How can an antibody grip a surface where a tryptophan and other nonpolar side chains lie beside two acidic residues and a stretch of exposed backbone? It has to cover the greasy parts while finding partners for the polar groups that it shields from water. This is the problem posed by a largely helical site on a DUF982 domain-containing protein from Rhizobium.

Target sequence: MQTIWKKPVTLALEGPDQWVVIQTTQAATWALVEDWPTEEGPALDRACAVCADVMSGKRNREEARQAFIDAAIEAGIPIKE

Starting antibody Fv: VH: EVQLVESGGGLVQPGGSLRLSCAASGFTFSDYDMSWVRQAPGKGLEWVSVIFIEGITKYADSVKGRFTISRHNSKNTLYLQMNSLRAEDTAVYYCARLDGGLDVWGQGTTVTVSS VL: DIVMTQSPSFLSASVGDRVTITCRASQGILVFLAWYQQKPGKAPKLLIYAADKLQSGVPSRFSGSGSGTEFTLTISSLQPEDFATYYCQQVFSPSRNTFGQGTKLEIK

Folding the sequences together gives this model.
């Protein structure tokens, strides 16, 4: 079963100074699909695929965390660690 | 035993308000995303809202701006505040735990919106 | 919006039959698909998550398959207790209609 990441990801997803904390693969998936500022990108595509693999039990949830970070970097979204 | 129990349903006039509660037991409530799903009489299932463990909330367009999902983790309780109720909100309301799918459901509480 | 379309809407079959129910998504949802069983007057019960993962406590005669836009639920040997309505749900995106409209299965 998918639960929470060891470390959350805090990012300015909804604009400057609009910090959002993401801590689960499910929340990350919905952010990538609905709240993402870009429609395309190789890191975005990979993050969706890795999140799907985590939900299928094929990958560790920490891989989804990293792929989500990579997608945020691609989209130019500021991240706090 | 993992359990969800809804309460707070009833008869209300259009434009009125109700607050639904969902009491959780048998699991660590704060570790799970939680959802509301409704079912109008004789109809299919309709997703209403989700609250993630992070506190992020999402709503179906049909209820956005009128309904507010919230949780109180130390009380193991999920809430749905329903305002500006309409006849089309008449349904059985289920709370459910989200973990890959909606893996635990309550028995439902009935909301009837009628003059 | 991602529209989930189930087929058939109604199915009649005999005990022991192999039954297949199809769910189509209007756009790709990878494997973010769940199947539920609902009996009259009862809450739904999760059968399958992540398109093909059997939920704990669900009989092995139930199986799921598919990815992307087309998904199936299969009951390998229909039992009398399988008389119910079945729903698919996409959990890829919060949209207005995350559930299919349902398939009512009746046993002859």
């Amino acid at each position: 079963m998918q639960t929470i990441w060891k470390k959350p990801v805090t990012l300015a997803l909804e604009g400057p100074d609009q910090w959002v904390v993401i801590q689960t693969t499910q929340a990350a998936t919905w952010a990538l699909v609905e709240d993402w500022p870009t429609e395309e990108g190789p890191a975005l595509d990979r993050a969706c695929a890795v999140c799907a693999d985590v939900m299928s039990g094929k990958r560790n949830r920490e891989e989804a965390r990293q792929a989500f970070i990579d997608a945020a970097i691609e989209a130019g979204i500021p991240i706090k660690e | 035993e993992v359990q969800l129990v809804e309460s707070g349903g009833g008869l209300v006039q259009p434009g009125g308000s109700l607050r639904l509660s969902c009491a959780a037991s048998g699991f660590t409530f704060s570790d799970y995303d939680m959802s509301w799903v409704r079912q109008a009489p004789g109809k299919g299932l309709e997703w209403v809202s989700v609250i993630f463990i992070e506190g992020i909330t999402k709503y179906a367009d049909s209820v956005k701006g009128r309904f507010t999902i919230s949780r109180h983790n130390s009380k193991n309780t999920l809430y749905l505040q329903m305002n500006s109720l309409r006849a089309e909100d008449t349904a059985v309301y289920y709370c459910a735990r989200l973990d890959g799918g909606l893996d635990v459901w309550g028995q439902g509480t009935t909301v009837t919106v009628s003059s | 919006d991602i529209v989930m379309t189930q087929s058939p809407s109604f199915l009649s079959a005999s005990v022991g039959d192999r039954v297949t129910i199809t769910c189509r998504a209007s756009q790709g949802i990878l494997v973010f698909l769940a199947w539920y069983q609902q009996k009259p007057g009862k809450a739904p019960k999760l059968l399958i998550y992540a398109a093909d993962k059997l939920q704990s406590g669900v009989p092995s005669r139930f199986s799921g398959s598919g990815s992307g836009t087309e998904f199936t639920l299969t009951i390998s040997s229909l039992q009398p207790e399988d008389f119910a309505t079945y729903y698919c749900q996409q959990v890829f995106s919060p949209s207005r209609n995350t559930f299919g409209q349902g398939t009512k299965l009746e046993i002859k």

All structures and outcomes here are computed rather than measured, so real binding may differ. Numbering runs sequentially along each chain, and antibody residues are marked heavy or light.

## Light Ser95

What happens with tyrosine in place of light Ser95? The variant ranks much lower than the starting design, which remains the working design. The serine, in CDR-L3, only grazes target Glu34, and with tyrosine the antibody has no reliable predicted placement. A bulky ring may not fit here, though the contacts do not establish that.

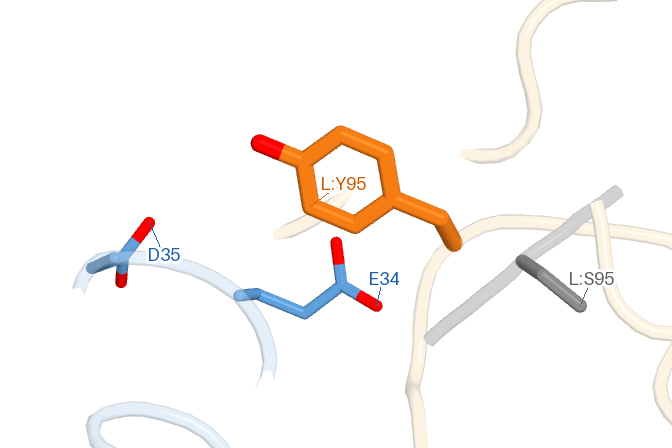
Tyrosine (orange) in place of light Ser95 (gray), with target Glu34 and Asp35 in blue. These views use one predicted model apiece and draw its polar contacts as dashes; only those that persist from model to model count as bonds in the text.

## Heavy Glu54 and light Leu30

How does aspartate in place of heavy Glu54 fare alongside proline in place of light Leu30? The pair is predicted to be severely damaging. The CDR-H2 glutamate lies along target Val21, Ile22 and Gln23 and hydrogen-bonds to the backbone of Gln23 and Thr24, while the CDR-L1 leucine covers target Cys48 and Ala52. The variant cannot be positioned with confidence. Aspartate may fall short of the backbone, proline may distort its loop, or both.

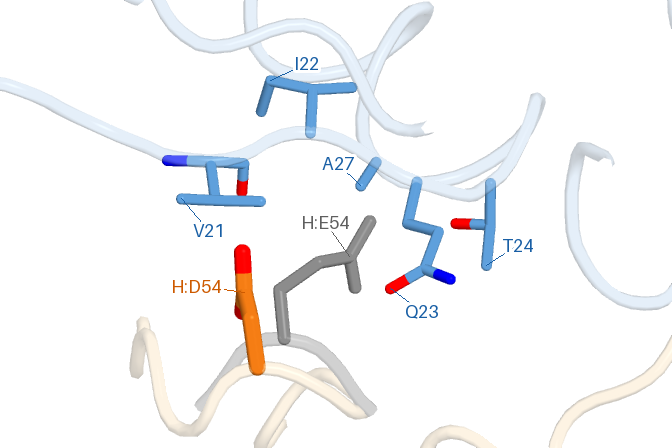
Aspartate in place of heavy Glu54, overlaid on the earlier pose, with target Val21, Ile22, Gln23 and Thr24.

## Light Phe92

What does asparagine in place of light Phe92 do? It is predicted to destabilize the complex. Both side chains reach from CDR-L3 to target Val33, so the contact survives. A small polar amide is probably a poorer partner for valine's methyl groups than a broad nonpolar ring.

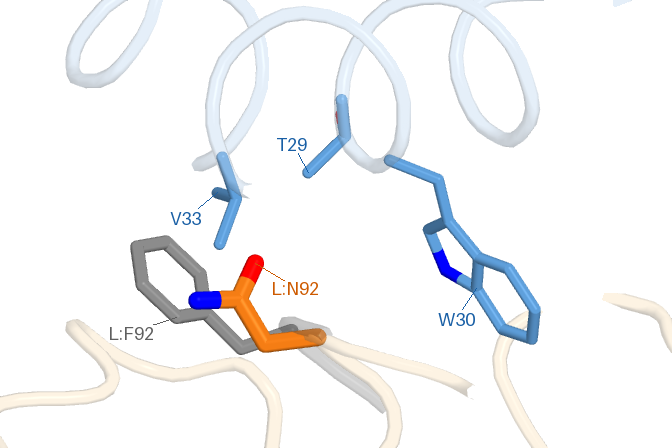
Asparagine in place of light Phe92, with target Thr29, Trp30 and Val33.

## Heavy Phe52 and light Phe32

What follows from leucine in place of heavy Phe52 and isoleucine in place of light Phe32? The design ranks lower. In CDR-H2, leucine keeps target Ala27 and Trp30 but loses Gln26. In CDR-L1, the ring spans target Thr29, Cys51, Ala52 and Met55, whereas isoleucine reaches only Ala52. Reduced coverage plausibly outweighs a new hydrogen bond from heavy Asp33 to target Gln2, but this trial cannot separate the mutations.

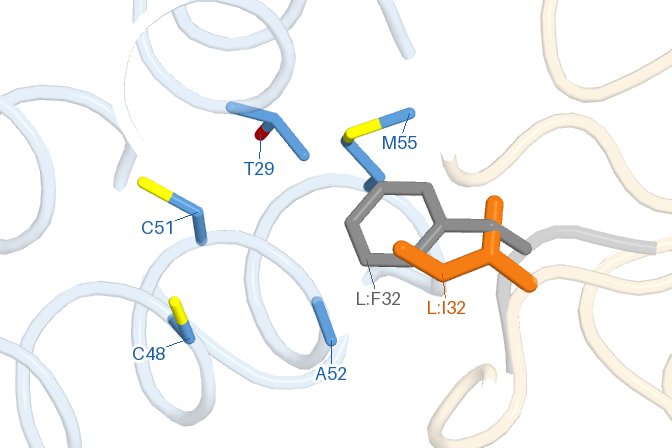
Isoleucine in place of light Phe32, with target Thr29, Cys51, Ala52 and Met55.

## Light Ala50

How does the complex respond to aspartate in place of light Ala50? It is predicted to be strongly destabilized. The CDR-L2 alanine rests against target Met55, and no dependable arrangement emerges with aspartate. Pressing a charge against methionine would likely cost it water without supplying a polar partner.

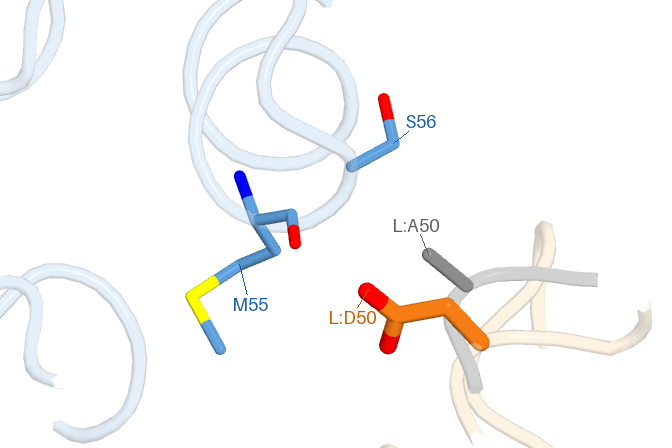
Aspartate in place of light Ala50, with target Met55 and Ser56.

## Heavy Val50

Where does glutamine in place of heavy Val50 rank? It ranks lower than the working design. Valine, in CDR-H2, sits against target Trp30, while glutamine makes no lasting contact with the target. Heavy Tyr32 picks up target Met1, but that apparently does not make up for the lost nonpolar support of the tryptophan.

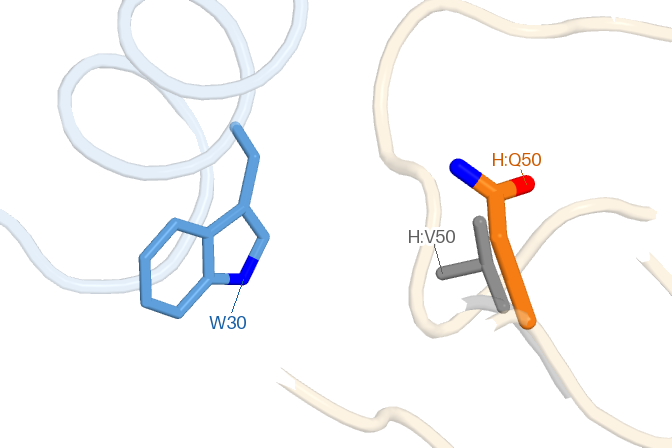
Glutamine in place of heavy Val50, with target Trp30.

## Light Lys53

What is the effect of phenylalanine in place of light Lys53? The mutation is predicted to be damaging. The CDR-L2 lysine leans on target Ser56 and hydrogen-bonds to its backbone. Phenylalanine has no side-chain donor and only brushes that serine, which suggests that this spot suits a flexible polar group better than a ring.

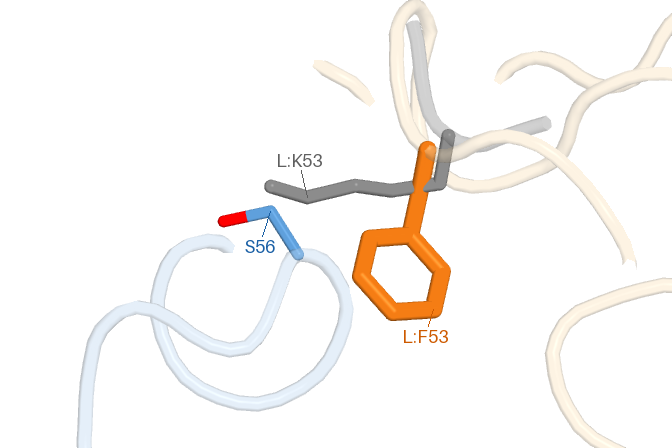
Phenylalanine in place of light Lys53, with target Ser56.

## Light Ser93

What comes of asparagine in place of light Ser93? The variant ranks far lower. The CDR-L3 serine hydrogen-bonds to target Glu34, whereas the variant's position on the target is uncertain. Asparagine can also donate hydrogen bonds, so its size or geometry may be the difficulty.

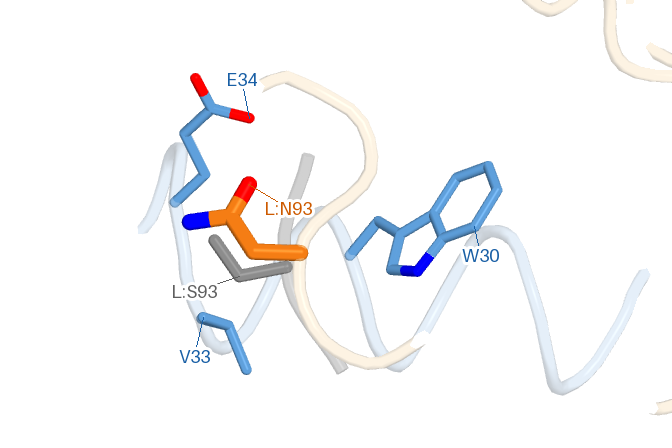
Asparagine in place of light Ser93, with target Trp30, Val33 and Glu34.

## Light Pro94

What does serine in place of light Pro94 change? It is predicted to stabilize the complex and joins the working design. Proline, in CDR-L3, rests against target Trp30 and Glu34 but cannot donate a hydrogen bond. Serine bonds to Glu34 through both its backbone and its hydroxyl. Light Ser93 gives up its own bond to Glu34, while heavy Lys58 gains a salt bridge to it. The benefit probably comes from this fuller set of partners for the carboxylate.

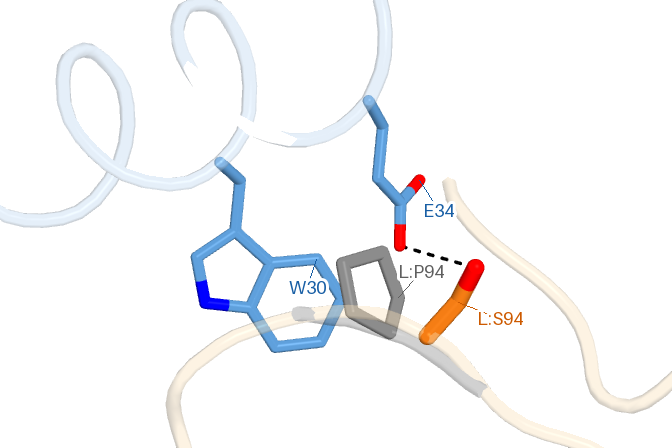
Serine in place of light Pro94, with target Trp30 and Glu34.

## Heavy Phe52

How does leucine in place of heavy Phe52 fare alone? It is predicted to be tolerated, ranking about level with the working design, and is not carried forward. Leucine again holds target Ala27 and Trp30 and loses Gln26. Heavy Leu98 takes over from heavy Trp47 against Trp30, and heavy Asp99 bonds to the backbone of target Gln2. This points to light Phe32 as the costlier loss in the earlier pair, although the background has since changed.

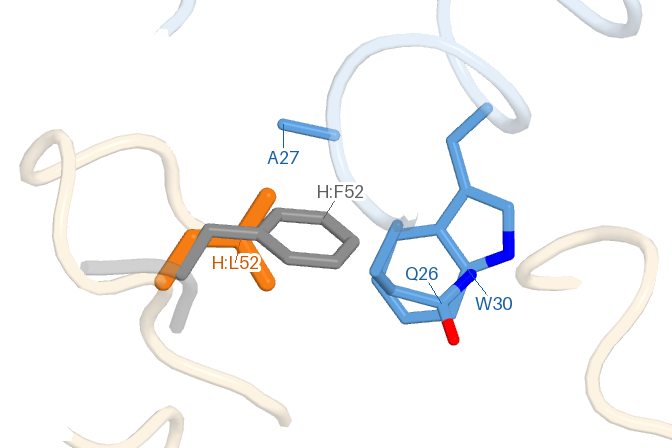
Leucine in place of heavy Phe52, with target Gln26, Ala27 and Trp30.

## Heavy Gly100

What about alanine in place of heavy Gly100? The design ranks lower. The CDR-H3 glycine skims target Met55, and alanine adds only a faint touch on target Gln26. These contacts do not explain the result; the loop may need a backbone shape that favors glycine.

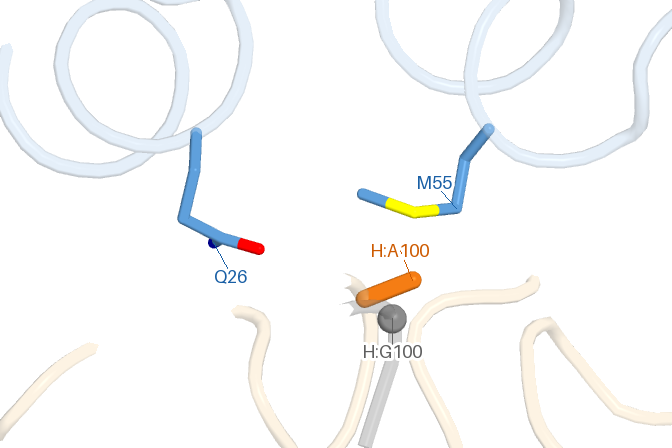
Alanine in place of heavy Gly100, with target Gln26 and Met55.

## Light Leu30 and Phe92

What results from isoleucine in place of light Leu30 with valine in place of light Phe92? The ranking is essentially unchanged, and neither is adopted. Isoleucine keeps target Cys48 but loses Ala52, and valine meets target Thr29 and Val33 as the ring does. The backbone bond from light Val91 to target Trp30 disappears. Taken with the asparagine trial, this suggests that nonpolar character matters more than aromaticity at light position 92.

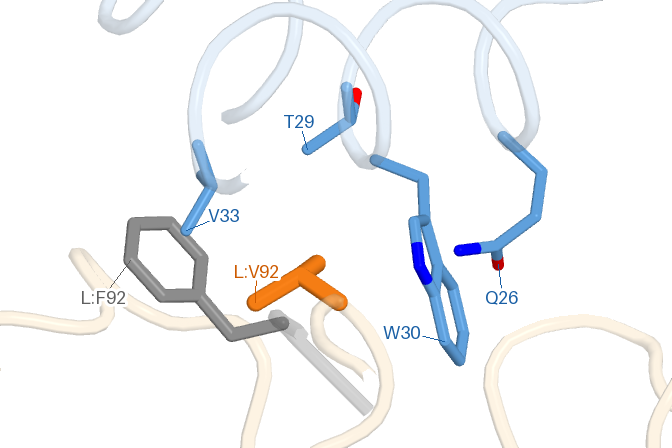
Valine in place of light Phe92, with target Thr29, Trp30 and Val33.

## Heavy Asp33 and light Phe32

How do lysine in place of heavy Asp33 and leucine in place of light Phe32 affect the design? Together they are predicted to be highly damaging. The CDR-H1 aspartate hardly reaches target Gln26, while the phenylalanine covers the target patch from Thr29 to Cys51, Ala52 and Met55. The variant yields no trustworthy complex to inspect. Losing the ring is a plausible cause, but the charge reversal could also be responsible.

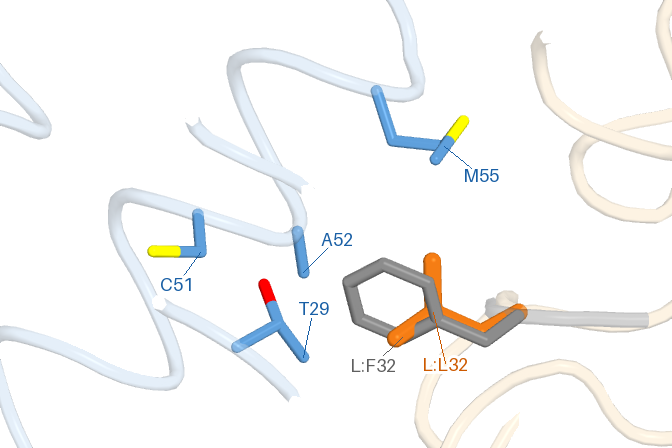
Leucine in place of light Phe32, overlaid on the earlier pose, with target Thr29, Cys51, Ala52 and Met55.

## Heavy Leu98 and light Arg96

What happens with phenylalanine in place of heavy Leu98 and threonine in place of light Arg96? The pair ranks higher, and both mutations enter the working design. In CDR-H3, phenylalanine lies against target Gln26 just as leucine does, and in CDR-L3 neither arginine nor threonine has a steady target partner. The contacts leave the gain unexplained. The two chains may fit together better, but neither mutation can be credited alone.

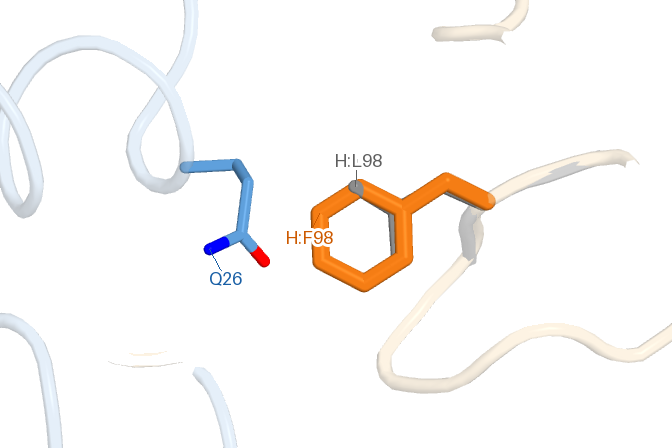
Phenylalanine in place of heavy Leu98, with target Gln26.

## Heavy Lys58 and light Ser93

Where do valine in place of heavy Lys58 and leucine in place of light Ser93 leave the design? It ranks much lower. The CDR-H2 lysine lies against target Trp30 and forms salt bridges with Glu34 and Asp35, whereas valine holds no consistent contact. The serine touches target Val33, but leucine only grazes Gln26, and the antibody sits differently on the target. Lost charge pairing and added bulk in CDR-L3 could each contribute.

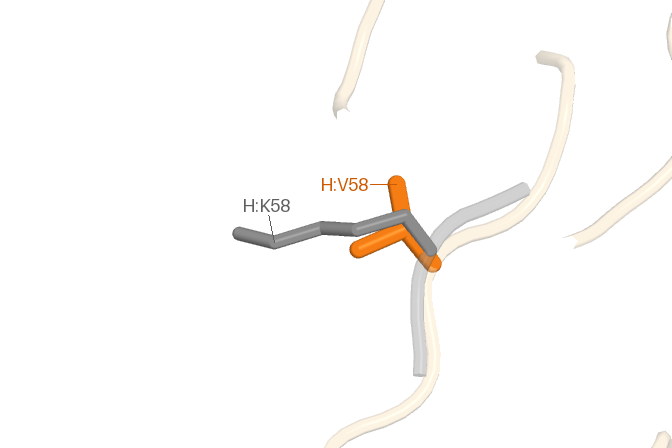
Valine in place of heavy Lys58, with the earlier binder overlaid on the new pose and no target residue near enough to draw.

## Valine at light position 94

What does valine in place of light Ser94 do? It is predicted to destabilize the complex greatly. Valine keeps the backbone bond to target Glu34 and touches Trp30, but lacks the hydroxyl's bond. Light Ser93 and Ser95 gain bonds to Glu34, yet heavy Trp47 and Lys58 lose Trp30, and heavy Phe52 loses target Gln26. The cost may therefore lie in disturbed heavy-chain packing as well as the missing hydroxyl.

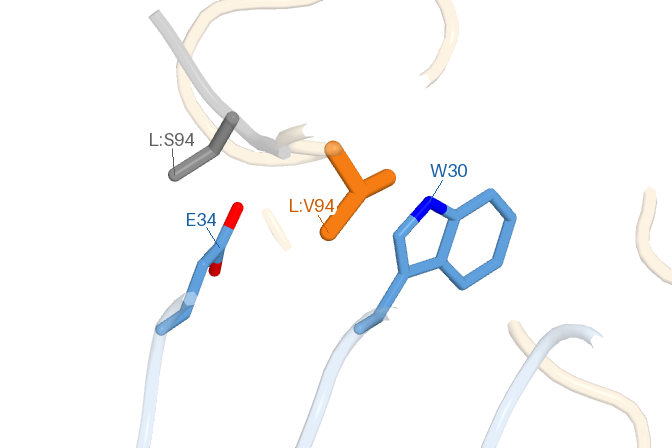
Valine in place of light Ser94, with target Trp30 and Glu34.

## Proline at light position 94

How does the original proline fare in place of light Ser94? The reversion ranks far lower. Proline touches target Trp30 but forfeits both of serine's bonds to Glu34. Light Ser93 regains its bond to that glutamate, while heavy Trp47, heavy Phe52 and light Phe92 each lose some packing. As with valine, a neighbor's hydrogen bond seems no substitute for serine here.

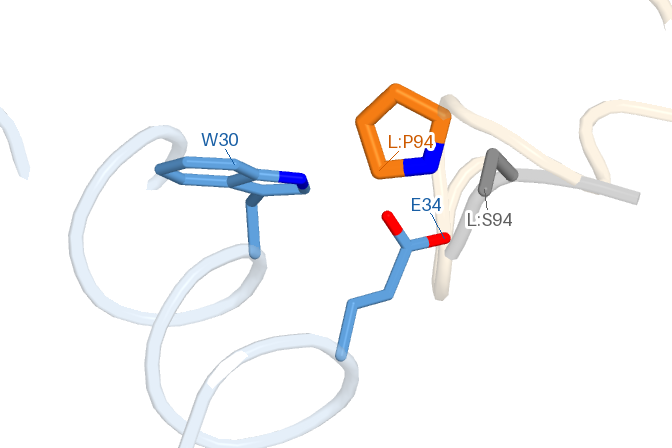
Proline in place of light Ser94, with target Trp30 and Glu34.

## Heavy Ile53

What is the effect of serine in place of heavy Ile53? It is predicted to be very damaging. The CDR-H2 isoleucine nestles against target Ile4, Gln23 and Thr24, and serine trades that packing for a hydrogen bond to Gln23. Next door, heavy Glu54 loses its bonds to Gln23 and Thr24, and new light-chain contacts fail to compensate. The isoleucine may hold the loop where the glutamate can reach its partners.

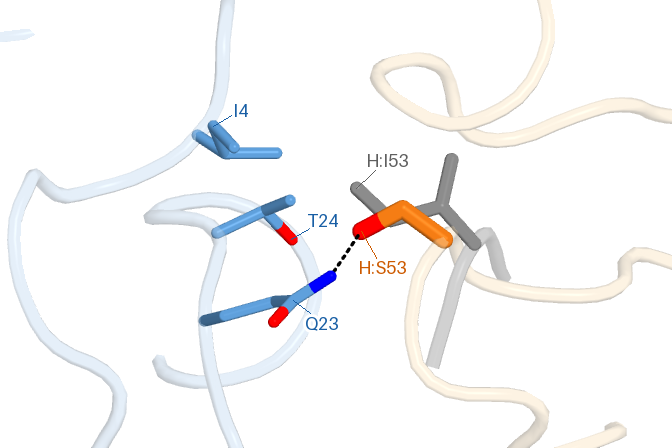
Serine in place of heavy Ile53, with target Ile4, Gln23 and Thr24.

## The design and its target

The best design overall carries serine in place of light Pro94, threonine in place of light Arg96 and phenylalanine in place of heavy Leu98. It ranks far higher than the start, and its interface is predicted with confidence.

Its sequence: VH: EVQLVESGGGLVQPGGSLRLSCAASGFTFSDYDMSWVRQAPGKGLEWVSVIFIEGITKYADSVKGRFTISRHNSKNTLYLQMNSLRAEDTAVYYCARFDGGLDVWGQGTTVTVSS VL: DIVMTQSPSFLSASVGDRVTITCRASQGILVFLAWYQQKPGKAPKLLIYAADKLQSGVPSRFSGSGSGTEFTLTISSLQPEDFATYYCQQVFSSSTNTFGQGTKLEIK

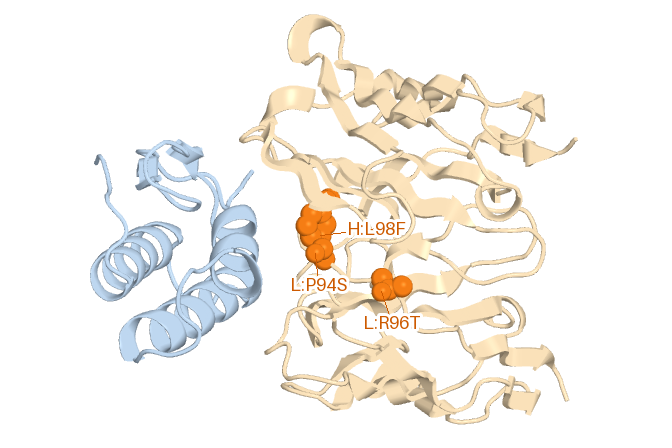
The whole final complex, with the target pale blue, the binder pale orange and the side chains that differ from the start as orange spheres.

What does this target want from a binder? The predictions favor nonpolar packing around target Trp30, supplied by heavy Trp47, Val50 and Phe52, with leucine tolerated at the last of these. Beside it, they favor polar partners for the target's acids: light Ser94 donating hydrogen bonds to Glu34, and probably heavy Lys58 pairing with Glu34 and Asp35. Around target Gln23 and Thr24, they favor the nonpolar bulk of heavy Ile53 next to the long reach of heavy Glu54.

On the light chain, they favor a nonpolar residue at position 92 against target Val33, lysine at 53 for the backbone of target Ser56, and, judging from paired mutations only, an aromatic ring at 32. Heavy Phe98 and light Thr96 are supported as a pair. The predictions argue against an acid beside target Met55, polar replacements at heavy positions 50 and 53 or light position 92, and added bulk at light Ser93, Ser94 and Ser95 or heavy Gly100.